# Reading a nanobody interface with a cupin protein

The starting design is a 117-residue nanobody modelled against a quercetin dioxygenase-like cupin family protein from Bacteroidota.

Starting nanobody: QVQLQESGGGLVEAGGSLRLSCLGSGLSFNLMYMGWFRQAPGKEREFVASINVWSTGGNYADSVKGRFTISRDNAKNTVYLQMSSLKPEDTAVYYCAGEDWDDNAVWGQGTQVTVSS

Target: MKKVTLITLLLCAVFITVHAQQISKAINVTKTQPKVIFKQLINTEDLKNQEVTVVVVTIAPGEVSSPHIHPIPTVGYVLEGEVEMNFNGKTHRFKKGEAFYEVPNETHKGTKNLSATKDAKLLVYFIGTKGKPFIAPAR

Modelled complex:
């Protein structure tokens, strides 16, 4: 075999053992995907070992999020659009410029984008003890 | 920690259909972006299909559009790949993969799909 062919085979073998790639990056998915944009550990005299996680949630027209819970305090703000949210059996509607609070461990049945044509965007802050998950499946 | 296990692979004739299943274990499965990838012998792993956490719509590689459908059932912790109009070129090991909101990834062990001409 020529030198070029041997080098190519070695490179292919190395790629086979390389770590898995992130699916969102491999396919350039840009919509309908929650994304962590910021994390900060807070360790002050009055707030020990707390972590703030900030997420942008984009919800395409007609889309509804999956049921879930937030084990830690959650504050949200509507950046764009209008949404209908279901907490613990109650329906709430929020539009651009409005904020909301989700009590920990209440069932969230989903967030629905009320527009047929435009994305909705939420900015969501999770605040809790480091290592405690900010989201978990509904039970 | 989430673990993924594929099933449903096998030998099928060209033009045939198969449904792959990806069973997740762990509390965070239904909060993950999920996808299918494949790797033929001597080739790089390539994207096949993906589905967001909301279970609406899928994204597909051009080579499988119109023939493959991704779906998920979060109540069963399962992602599916319905494959139809299969071609010999679809022969590969198929991997299920997931990515959480913090970009942590997990991969299954793979299931062989062989399409005979």
């Amino acid at each position: 075999m020529k030198k070029v062919t041997l080098i190519t085979l070695l490179l292919c073998a190395v790629f086979i053992t390389v770590h898995a790639q992130q699916i969102s990056k491999a396919i350039n998915v840009t919509k309908t995907q929650p994304k962590v944009i910021f994390k900060q550990l807070i360790n002050t005299e009055d707030l020990k070992n707390q972590e703030v996680t900030v997420v942008v949630v984009t919800i395409a027209p007609g889309e509804v999020s999956s049921p879930h819970i937030h084990p830690i305090p959650t504050v949200g703000y509507v950046l764009e659009g209008e949404v209908e949210m279901n907490f613990n059996g109650k329906t709430h509607r929020f539009k651009k410029g409005e904020a909301f609070y989700e009590v920990p461990n209440e069932t969230h049945k989903g967030t629905k984008n009320l527009s047929a044509t435009k994305d909705a965007k939420l900015l969501v802050y999770f605040i809790g003890t480091k290592g405690k998950p900010f989201i978990a499946p509904a039970r | 920690q989430v673990q993924l296990q594929e099933s449903g692979g096998g030998l099928v004739e060209a033009g045939g259909s198969l449904r792959l299943s990806c069973l997740g274990s762990g509390l965070s499965f239904n909060l993950m972006y999920m996808g299918w990838f494949r790797q033929a012998p001597g080739k790089e792993r390539e994207f096949v299909a993906s589905i967001n956490v909301w279970s609406t719509g899928g994204n597909y590689a051009d080579s499988v559009k119109g023939r493959f459908t991704i779906s998920r059932d979060n109540a069963k912790n399962t992602v599916y790949l319905q494959m139809s109009s299969l071609k010999p070129e679809d022969t590969a090991v198929y991997y299920c993969a997931g990515e959480d909101w913090d970009d942590n990834a997990v991969w299954g062990q793979g299931t062989q799909v062989t399409v005979s001409s």

The structures and binding effects here are computed, not observed. Numbering is sequential along each chain, with no antibody scheme applied.

CDR1 lies against target Gln33, Pro34 and Ile135 to Pro137. CDR2 meets target Pro34, Glu63 and Ser66, while CDR3 reaches target Ser24, Lys35, Lys39 and several nonpolar side chains. Each mutant is made from the working design, meaning the best so far, and compared with it.

## 1. V53L

Binder Val53 rests on target Pro34, and its backbone hydrogen-bonds to Ser66. What happens to binding with V53L?

Predicted binding decreases. The mutant cannot be placed reliably; the longer leucine may fit this spot poorly.

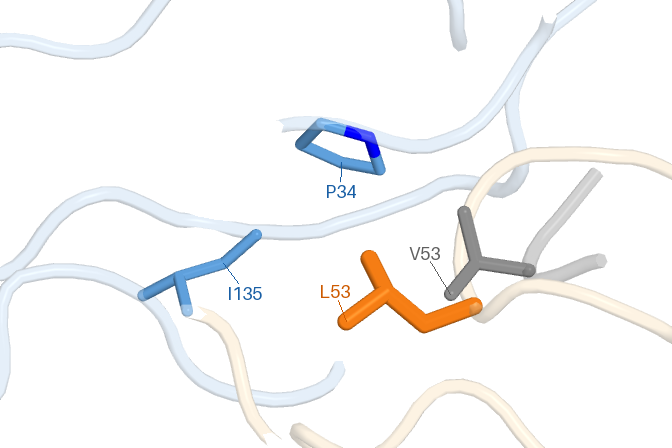
V53L near target Pro34 and Ile135, with the old side chain gray, the new one orange and target residues blue. Only one of the repeated predictions is pictured each time, with dashes for its possible hydrogen bonds; only those that persist from model to model count as bonds in the text.

## 2. D103N

Binder Asp103 forms a salt bridge with target Lys35. Does D103N reduce binding?

Yes, a reduction is predicted. The pose is uncertain, but asparagine has nearly the same shape, which suggests the charge matters.

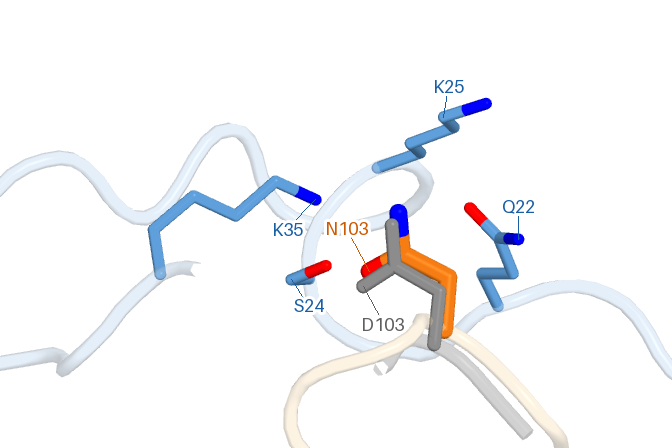
D103N laid onto the earlier pose, near target Gln22, Ser24 and Lys35.

## 3. S50K

Binder Ser50 grazes target Ile27. Is the S50K mutant a stronger binder?

No, it is modelled as weaker, with no dependable pose. A long, charged lysine may be hard to accommodate beside nonpolar isoleucine.

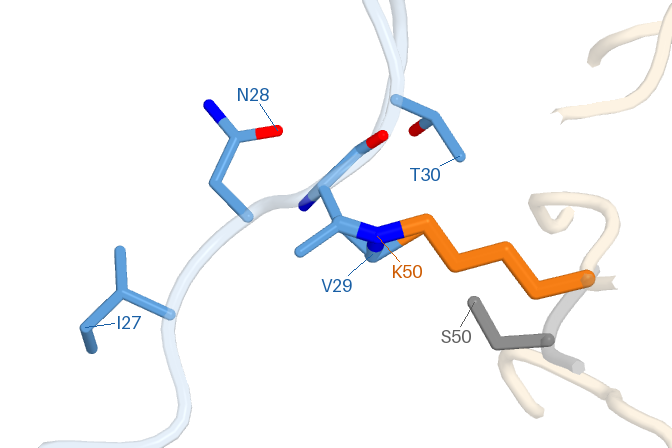
S50K beside target Ile27 through Thr30.

## 4. D102S

Binder Asp102 forms a salt bridge with target Lys39. Could D102S weaken the interaction?

Yes, it is expected to. The new contacts are unclear, but neutral serine cannot supply the charge pairing, a plausible cause.

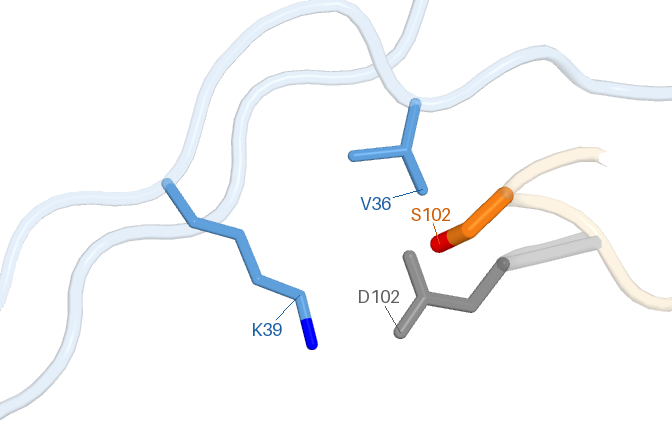
D102S with target Val36 and Lys39.

## 5. S55R

Binder Ser55 only brushes target Ser66. Does S55R damage binding?

It does; predicted binding suffers, and no clear arrangement emerges. So light an original contact does not explain the loss, though arginine's bulk may contribute.

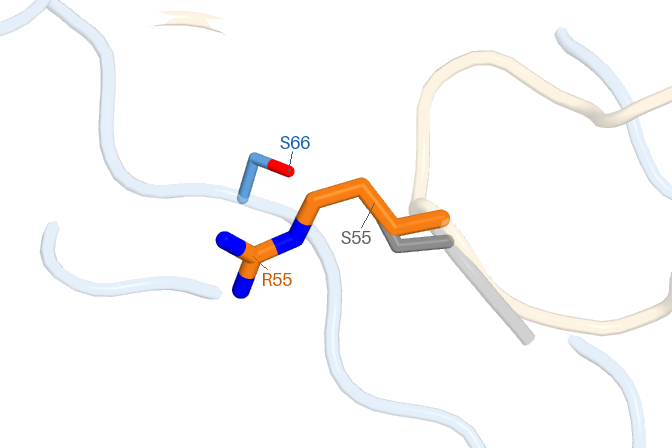
S55R next to target Ser66.

## 6. W54S

Binder Trp54 lies against target Thr32, Pro34, Val57, Glu63, Ser65 and Ser66, and hydrogen-bonds to the Thr32 backbone. Would W54S be expected to raise or lower binding?

Lower it, most likely. The mutant's placement is doubtful, and serine is probably too small to cover this surface.

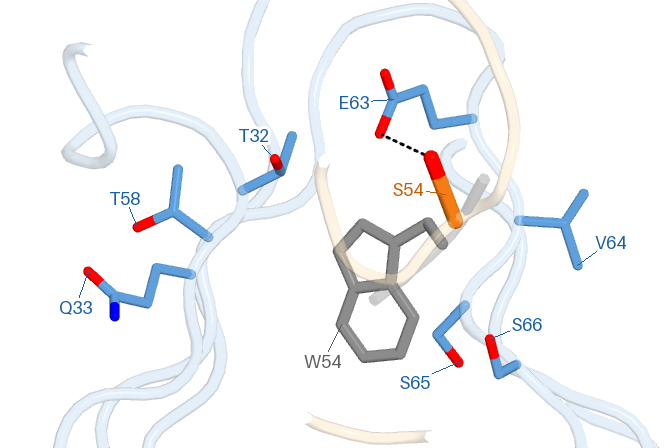
W54S among target Thr32, Glu63, Ser65 and Ser66.

## 7. E99A

Binder Glu99 hydrogen-bonds to target Ser24. What happens with E99A?

Computed binding decreases, and the pose is unresolved. Alanine's side chain cannot accept a hydrogen bond, so CDR3 may lose an anchor.

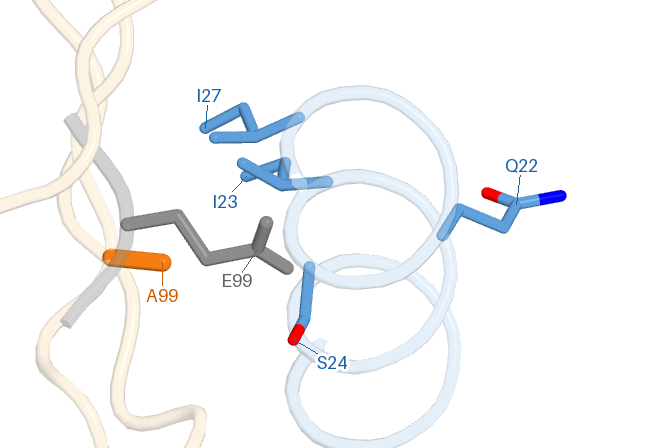
E99A near target Gln22, Ile23, Ser24 and Ile27.

## 8. Y33N

Binder Tyr33 sits against target Gln33 and Pro34. Does Y33N reduce binding?

Yes, predicted binding falls. No trustworthy pose results, perhaps because asparagine lacks the ring's broad packing surface. The working design is still the starting sequence.

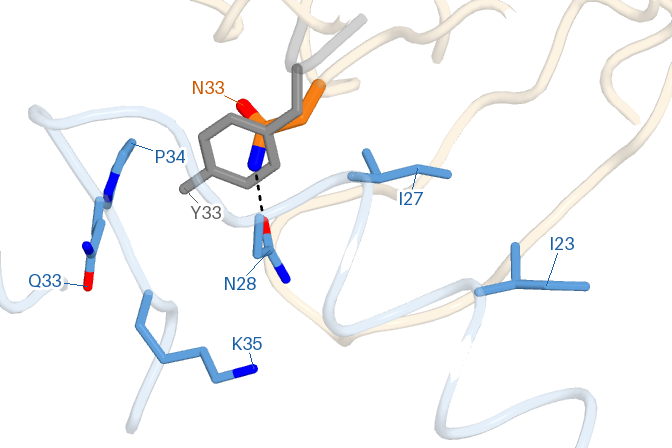
Y33N with target Ile23, Ile27, Gln33 and Pro34.

## 9. T56P

Binder Thr56 touches target Glu63 and hydrogen-bonds to it. Is the T56P mutant a stronger binder?

Yes, it is predicted to be stronger, and it becomes the working design. Pro56 only skims target Val64 and Ser66, but the pose shifts. Binder Phe29 settles onto target Ile135, Ala136 and Pro137, while binder Leu31 leaves that stretch and binder Val53 loses its backbone bond to target Ser66. Proline restricts the backbone, so the benefit may come from loop shape more than direct contact.

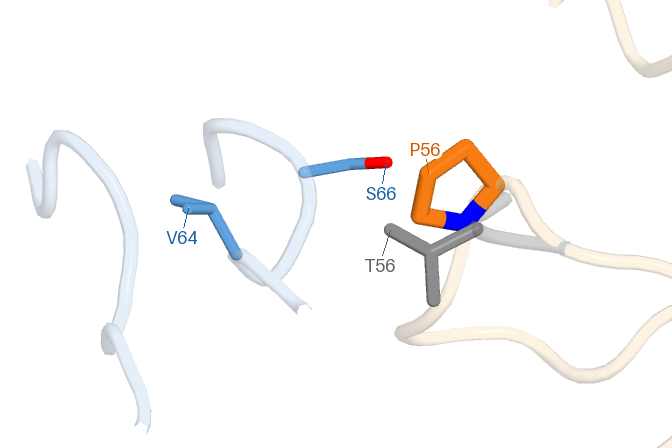
T56P near target Val64 and Ser66, with the old binder laid onto the new pose.

## 10. W54F

Binder Trp54 now contacts target Pro34, Val55, Val57, Phe126 and Ile135, with its backbone hydrogen-bonded to Ser66. Could W54F weaken the interaction?

Unlikely; predicted binding is far stronger, and the replacement joins T56P in the working design. Phe54 gives up target Val55 and Phe126, gains His68 and keeps the rest. Elsewhere, binder Asn30 hydrogen-bonds to the backbone of target Ile135, binder Ser50 meets target Ile23, and the backbone of binder Trp101 bonds to target Lys39. The smaller ring may preserve nonpolar packing while letting the other loops seat better.

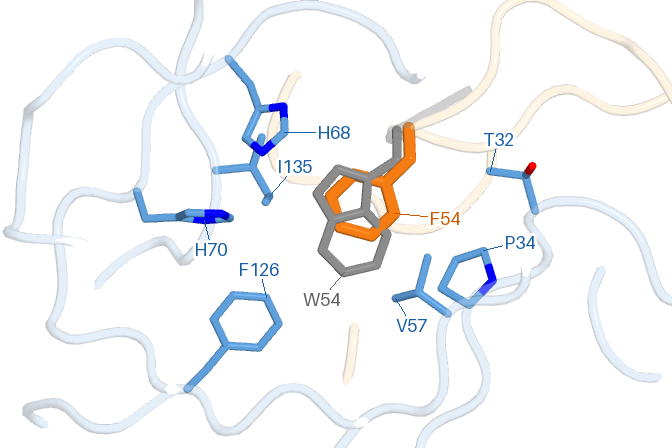
W54F among target Pro34, Val57, His68, Phe126 and Ile135.

## 11. S55G

Binder Ser55 now hydrogen-bonds to target Glu63. Does S55G damage binding?

It does; computed binding suffers greatly, and the placement becomes uncertain. Glycine removes the hydroxyl and may loosen the loop. Since arginine also fared worse earlier, a small polar side chain seems to suit this position.

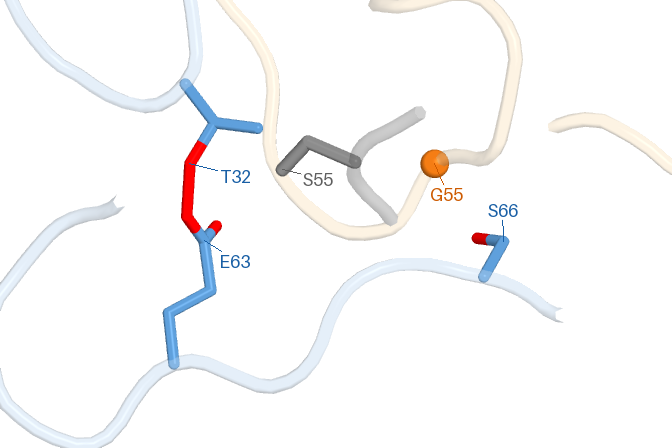
S55G laid onto the earlier pose, near target Thr32, Glu63 and Ser66.

## 12. M34V

Binder Met34 makes only glancing contact with target Ile23. Would M34V be expected to raise or lower binding?

Lower it, by a large predicted margin. Val34 has no consistent target contact. Binder Trp101 gains target Ile135, but binder Asn30 loses its contact with target Pro133 and its hydrogen bonds to the Phe134 and Ile135 backbone. Methionine may therefore support CDR1 from within.

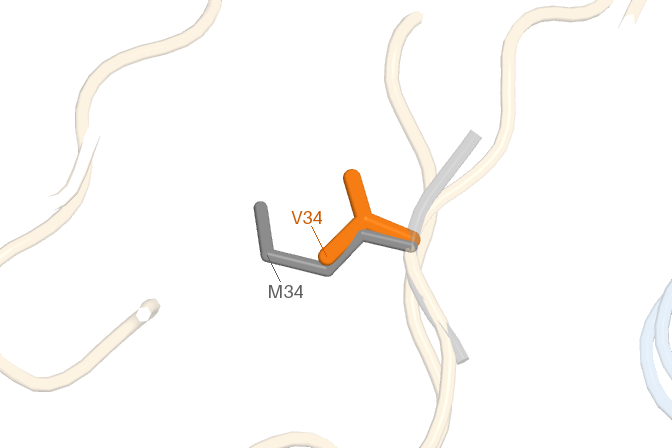
M34V with the old binder laid onto the new pose and no target residue close enough to draw.

## 13. D102E

Binder Asp102 lies against target Lys39 in a salt bridge, close to the like-charged target Glu51. What happens with D102E?

Predicted binding drops sharply. Glu102 still touches target Lys39 and stays near Glu51, but its salt bridge moves to target Lys130. Binder Trp101 loses its backbone bond to target Lys39, and binder Ser50 leaves target Ile23. Together with D102S, this suggests that both charge and reach matter.

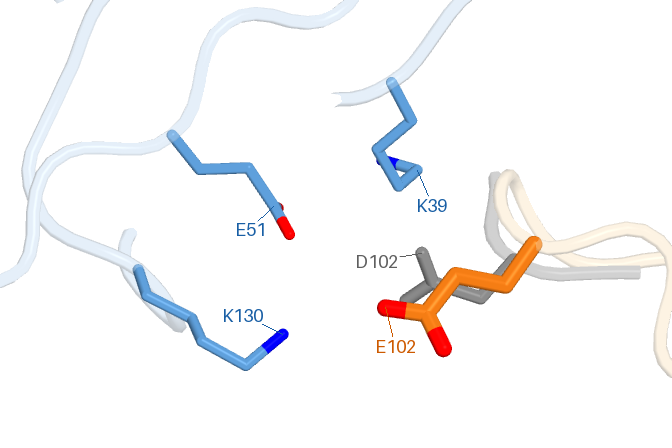
D102E with target Lys39, Glu51 and Lys130.

## 14. A105I

Binder Ala105 scarcely reaches target Gln21 and Gln22. Does A105I reduce binding?

Yes, modelled binding is reduced. Ile105 does pack against both glutamines, binder Pro56 gains target Ser65, and binder Ala97 and Glu99 gain target Ile23. However, binder Ser50, Glu99 and Trp107 lose packing with target Ile23, Ser24 and Gln21, respectively. The added bulk may displace better contacts, though this mixed exchange does not settle the cause.

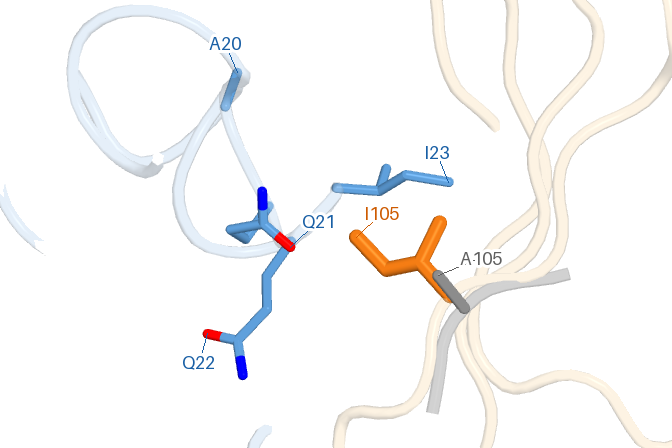
A105I beside target Ala20 through Ile23.

## 15. F54Q

Binder Phe54 nestles among target Pro34, Val57, His68 and Ile135, with its backbone bonded to Ser66. Is the F54Q mutant a stronger binder?

No, it is predicted to be far weaker, and its pose is unreliable. A flexible polar amide is probably a poor substitute for a ring on this largely nonpolar patch.

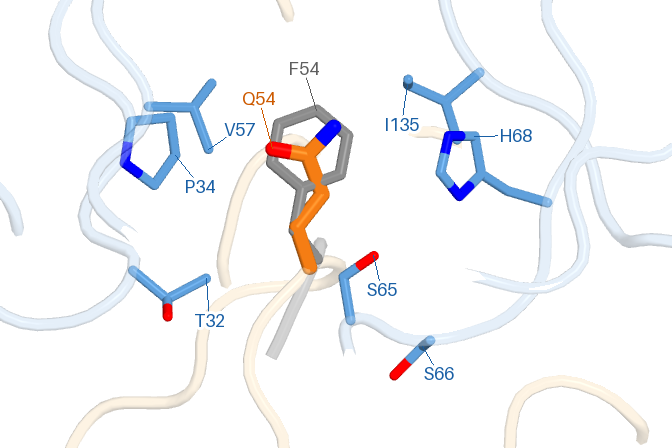
F54Q laid onto the earlier pose, among target Pro34, Val57, His68 and Ile135.

## 16. F54T

Binder Phe54 occupies that same patch around target Pro34 and Val57. Could F54T weaken the interaction?

Yes, a large loss is expected, and no convincing pose appears. Threonine likely cannot span the space. Serine, glutamine and threonine all fall short of the rings they replace, pointing to an aromatic preference.

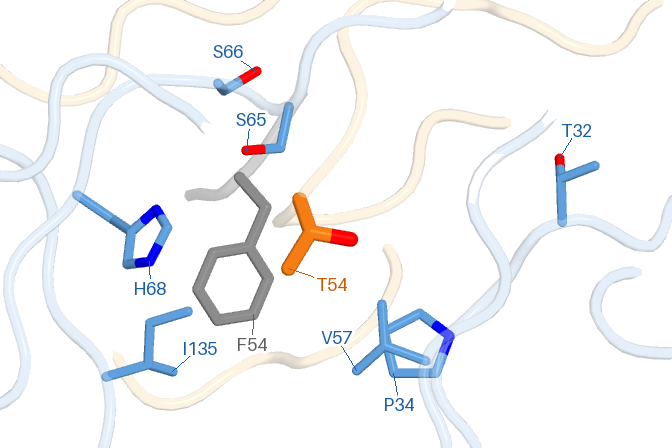
F54T among target Pro34, Val57, Ser66, His68 and Ile135.

## 17. Y33A

Binder Tyr33 now contacts target Ile23, Ser24, Ile27, Gln33 and Pro34, and hydrogen-bonds to the Pro34 backbone. Does Y33A damage binding?

It does; predicted binding suffers severely, leaving the arrangement in doubt. Like asparagine, alanine probably cannot bridge the target helix and loop as tyrosine does.

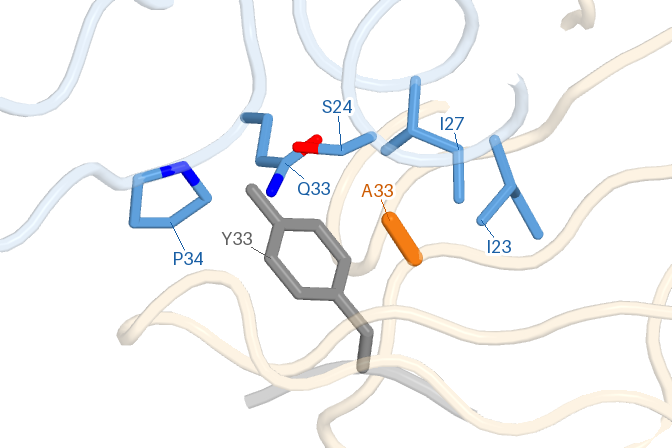
Y33A with target Ile23, Ser24, Ile27, Gln33 and Pro34.

## 18. F29L

Binder Phe29 lies along target Ile135, Ala136 and Pro137. Would F29L be expected to raise or lower binding?

Lower it, most likely. Leu29 keeps target Ala136 and Pro137 but loses Ile135, suggesting that this stretch rewards the ring's breadth as well as its nonpolar character.

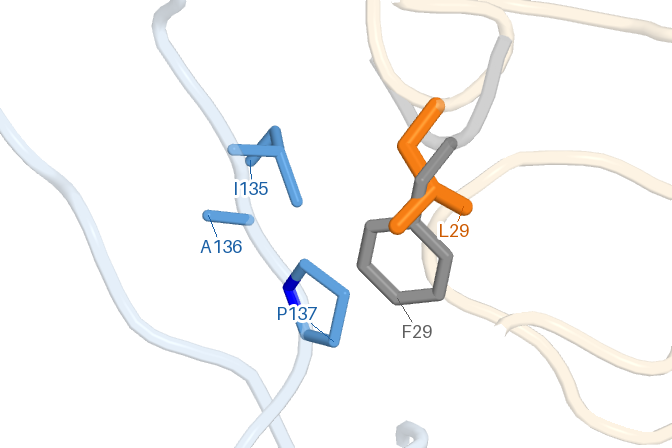
F29L beside target Ile135, Ala136 and Pro137.

## What the target wants from a binder

The best design overall is T56P/W54F. Its predicted binding is far better than that of the starting design, with moderate confidence in the modelled interface.

Final nanobody: QVQLQESGGGLVEAGGSLRLSCLGSGLSFNLMYMGWFRQAPGKEREFVASINVFSPGGNYADSVKGRFTISRDNAKNTVYLQMSSLKPEDTAVYYCAGEDWDDNAVWGQGTQVTVSS

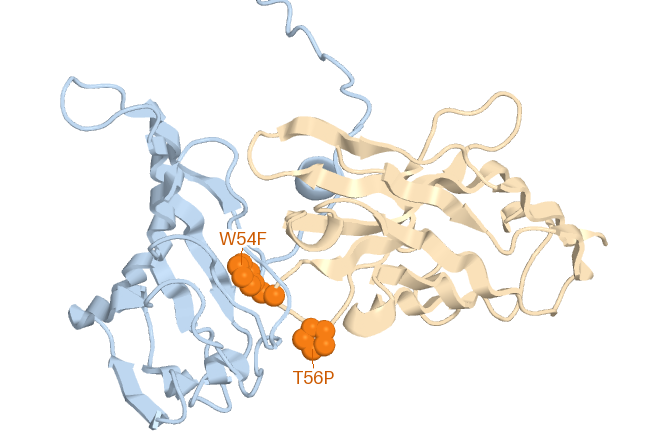
The final complex, with the target pale blue, the binder pale orange and the T56P/W54F side chains as orange spheres.

The predictions favor aromatic anchors on the binder: Phe54 among target Pro34, Val57, His68 and Ile135, Tyr33 between target Ile23 and Pro34, and Phe29 along target Ile135 to Pro137. Binder Trp101 also covers nonpolar surface, and binder Asn30 bonds to the target backbone, though no mutant tests either directly.

Around these, they favor well-matched polar partners: binder Asp102 for target Lys39, binder Ser55 for target Glu63, and binder Glu99 for target Ser24. Binder Asp103 is preferred to asparagine, at least in the starting pose. Binder Pro56 and Met34 make little contact and may help by shaping their loops.

The predictions argue against replacing the binder's rings at 29, 33 or 54 with nonaromatic side chains, stripping away its polar partners, or adding bulk at 50, 53, 55 or 105. Even conservative replacements such as D102E and M34V carry large predicted costs, so length and shape deserve as much attention as chemical class.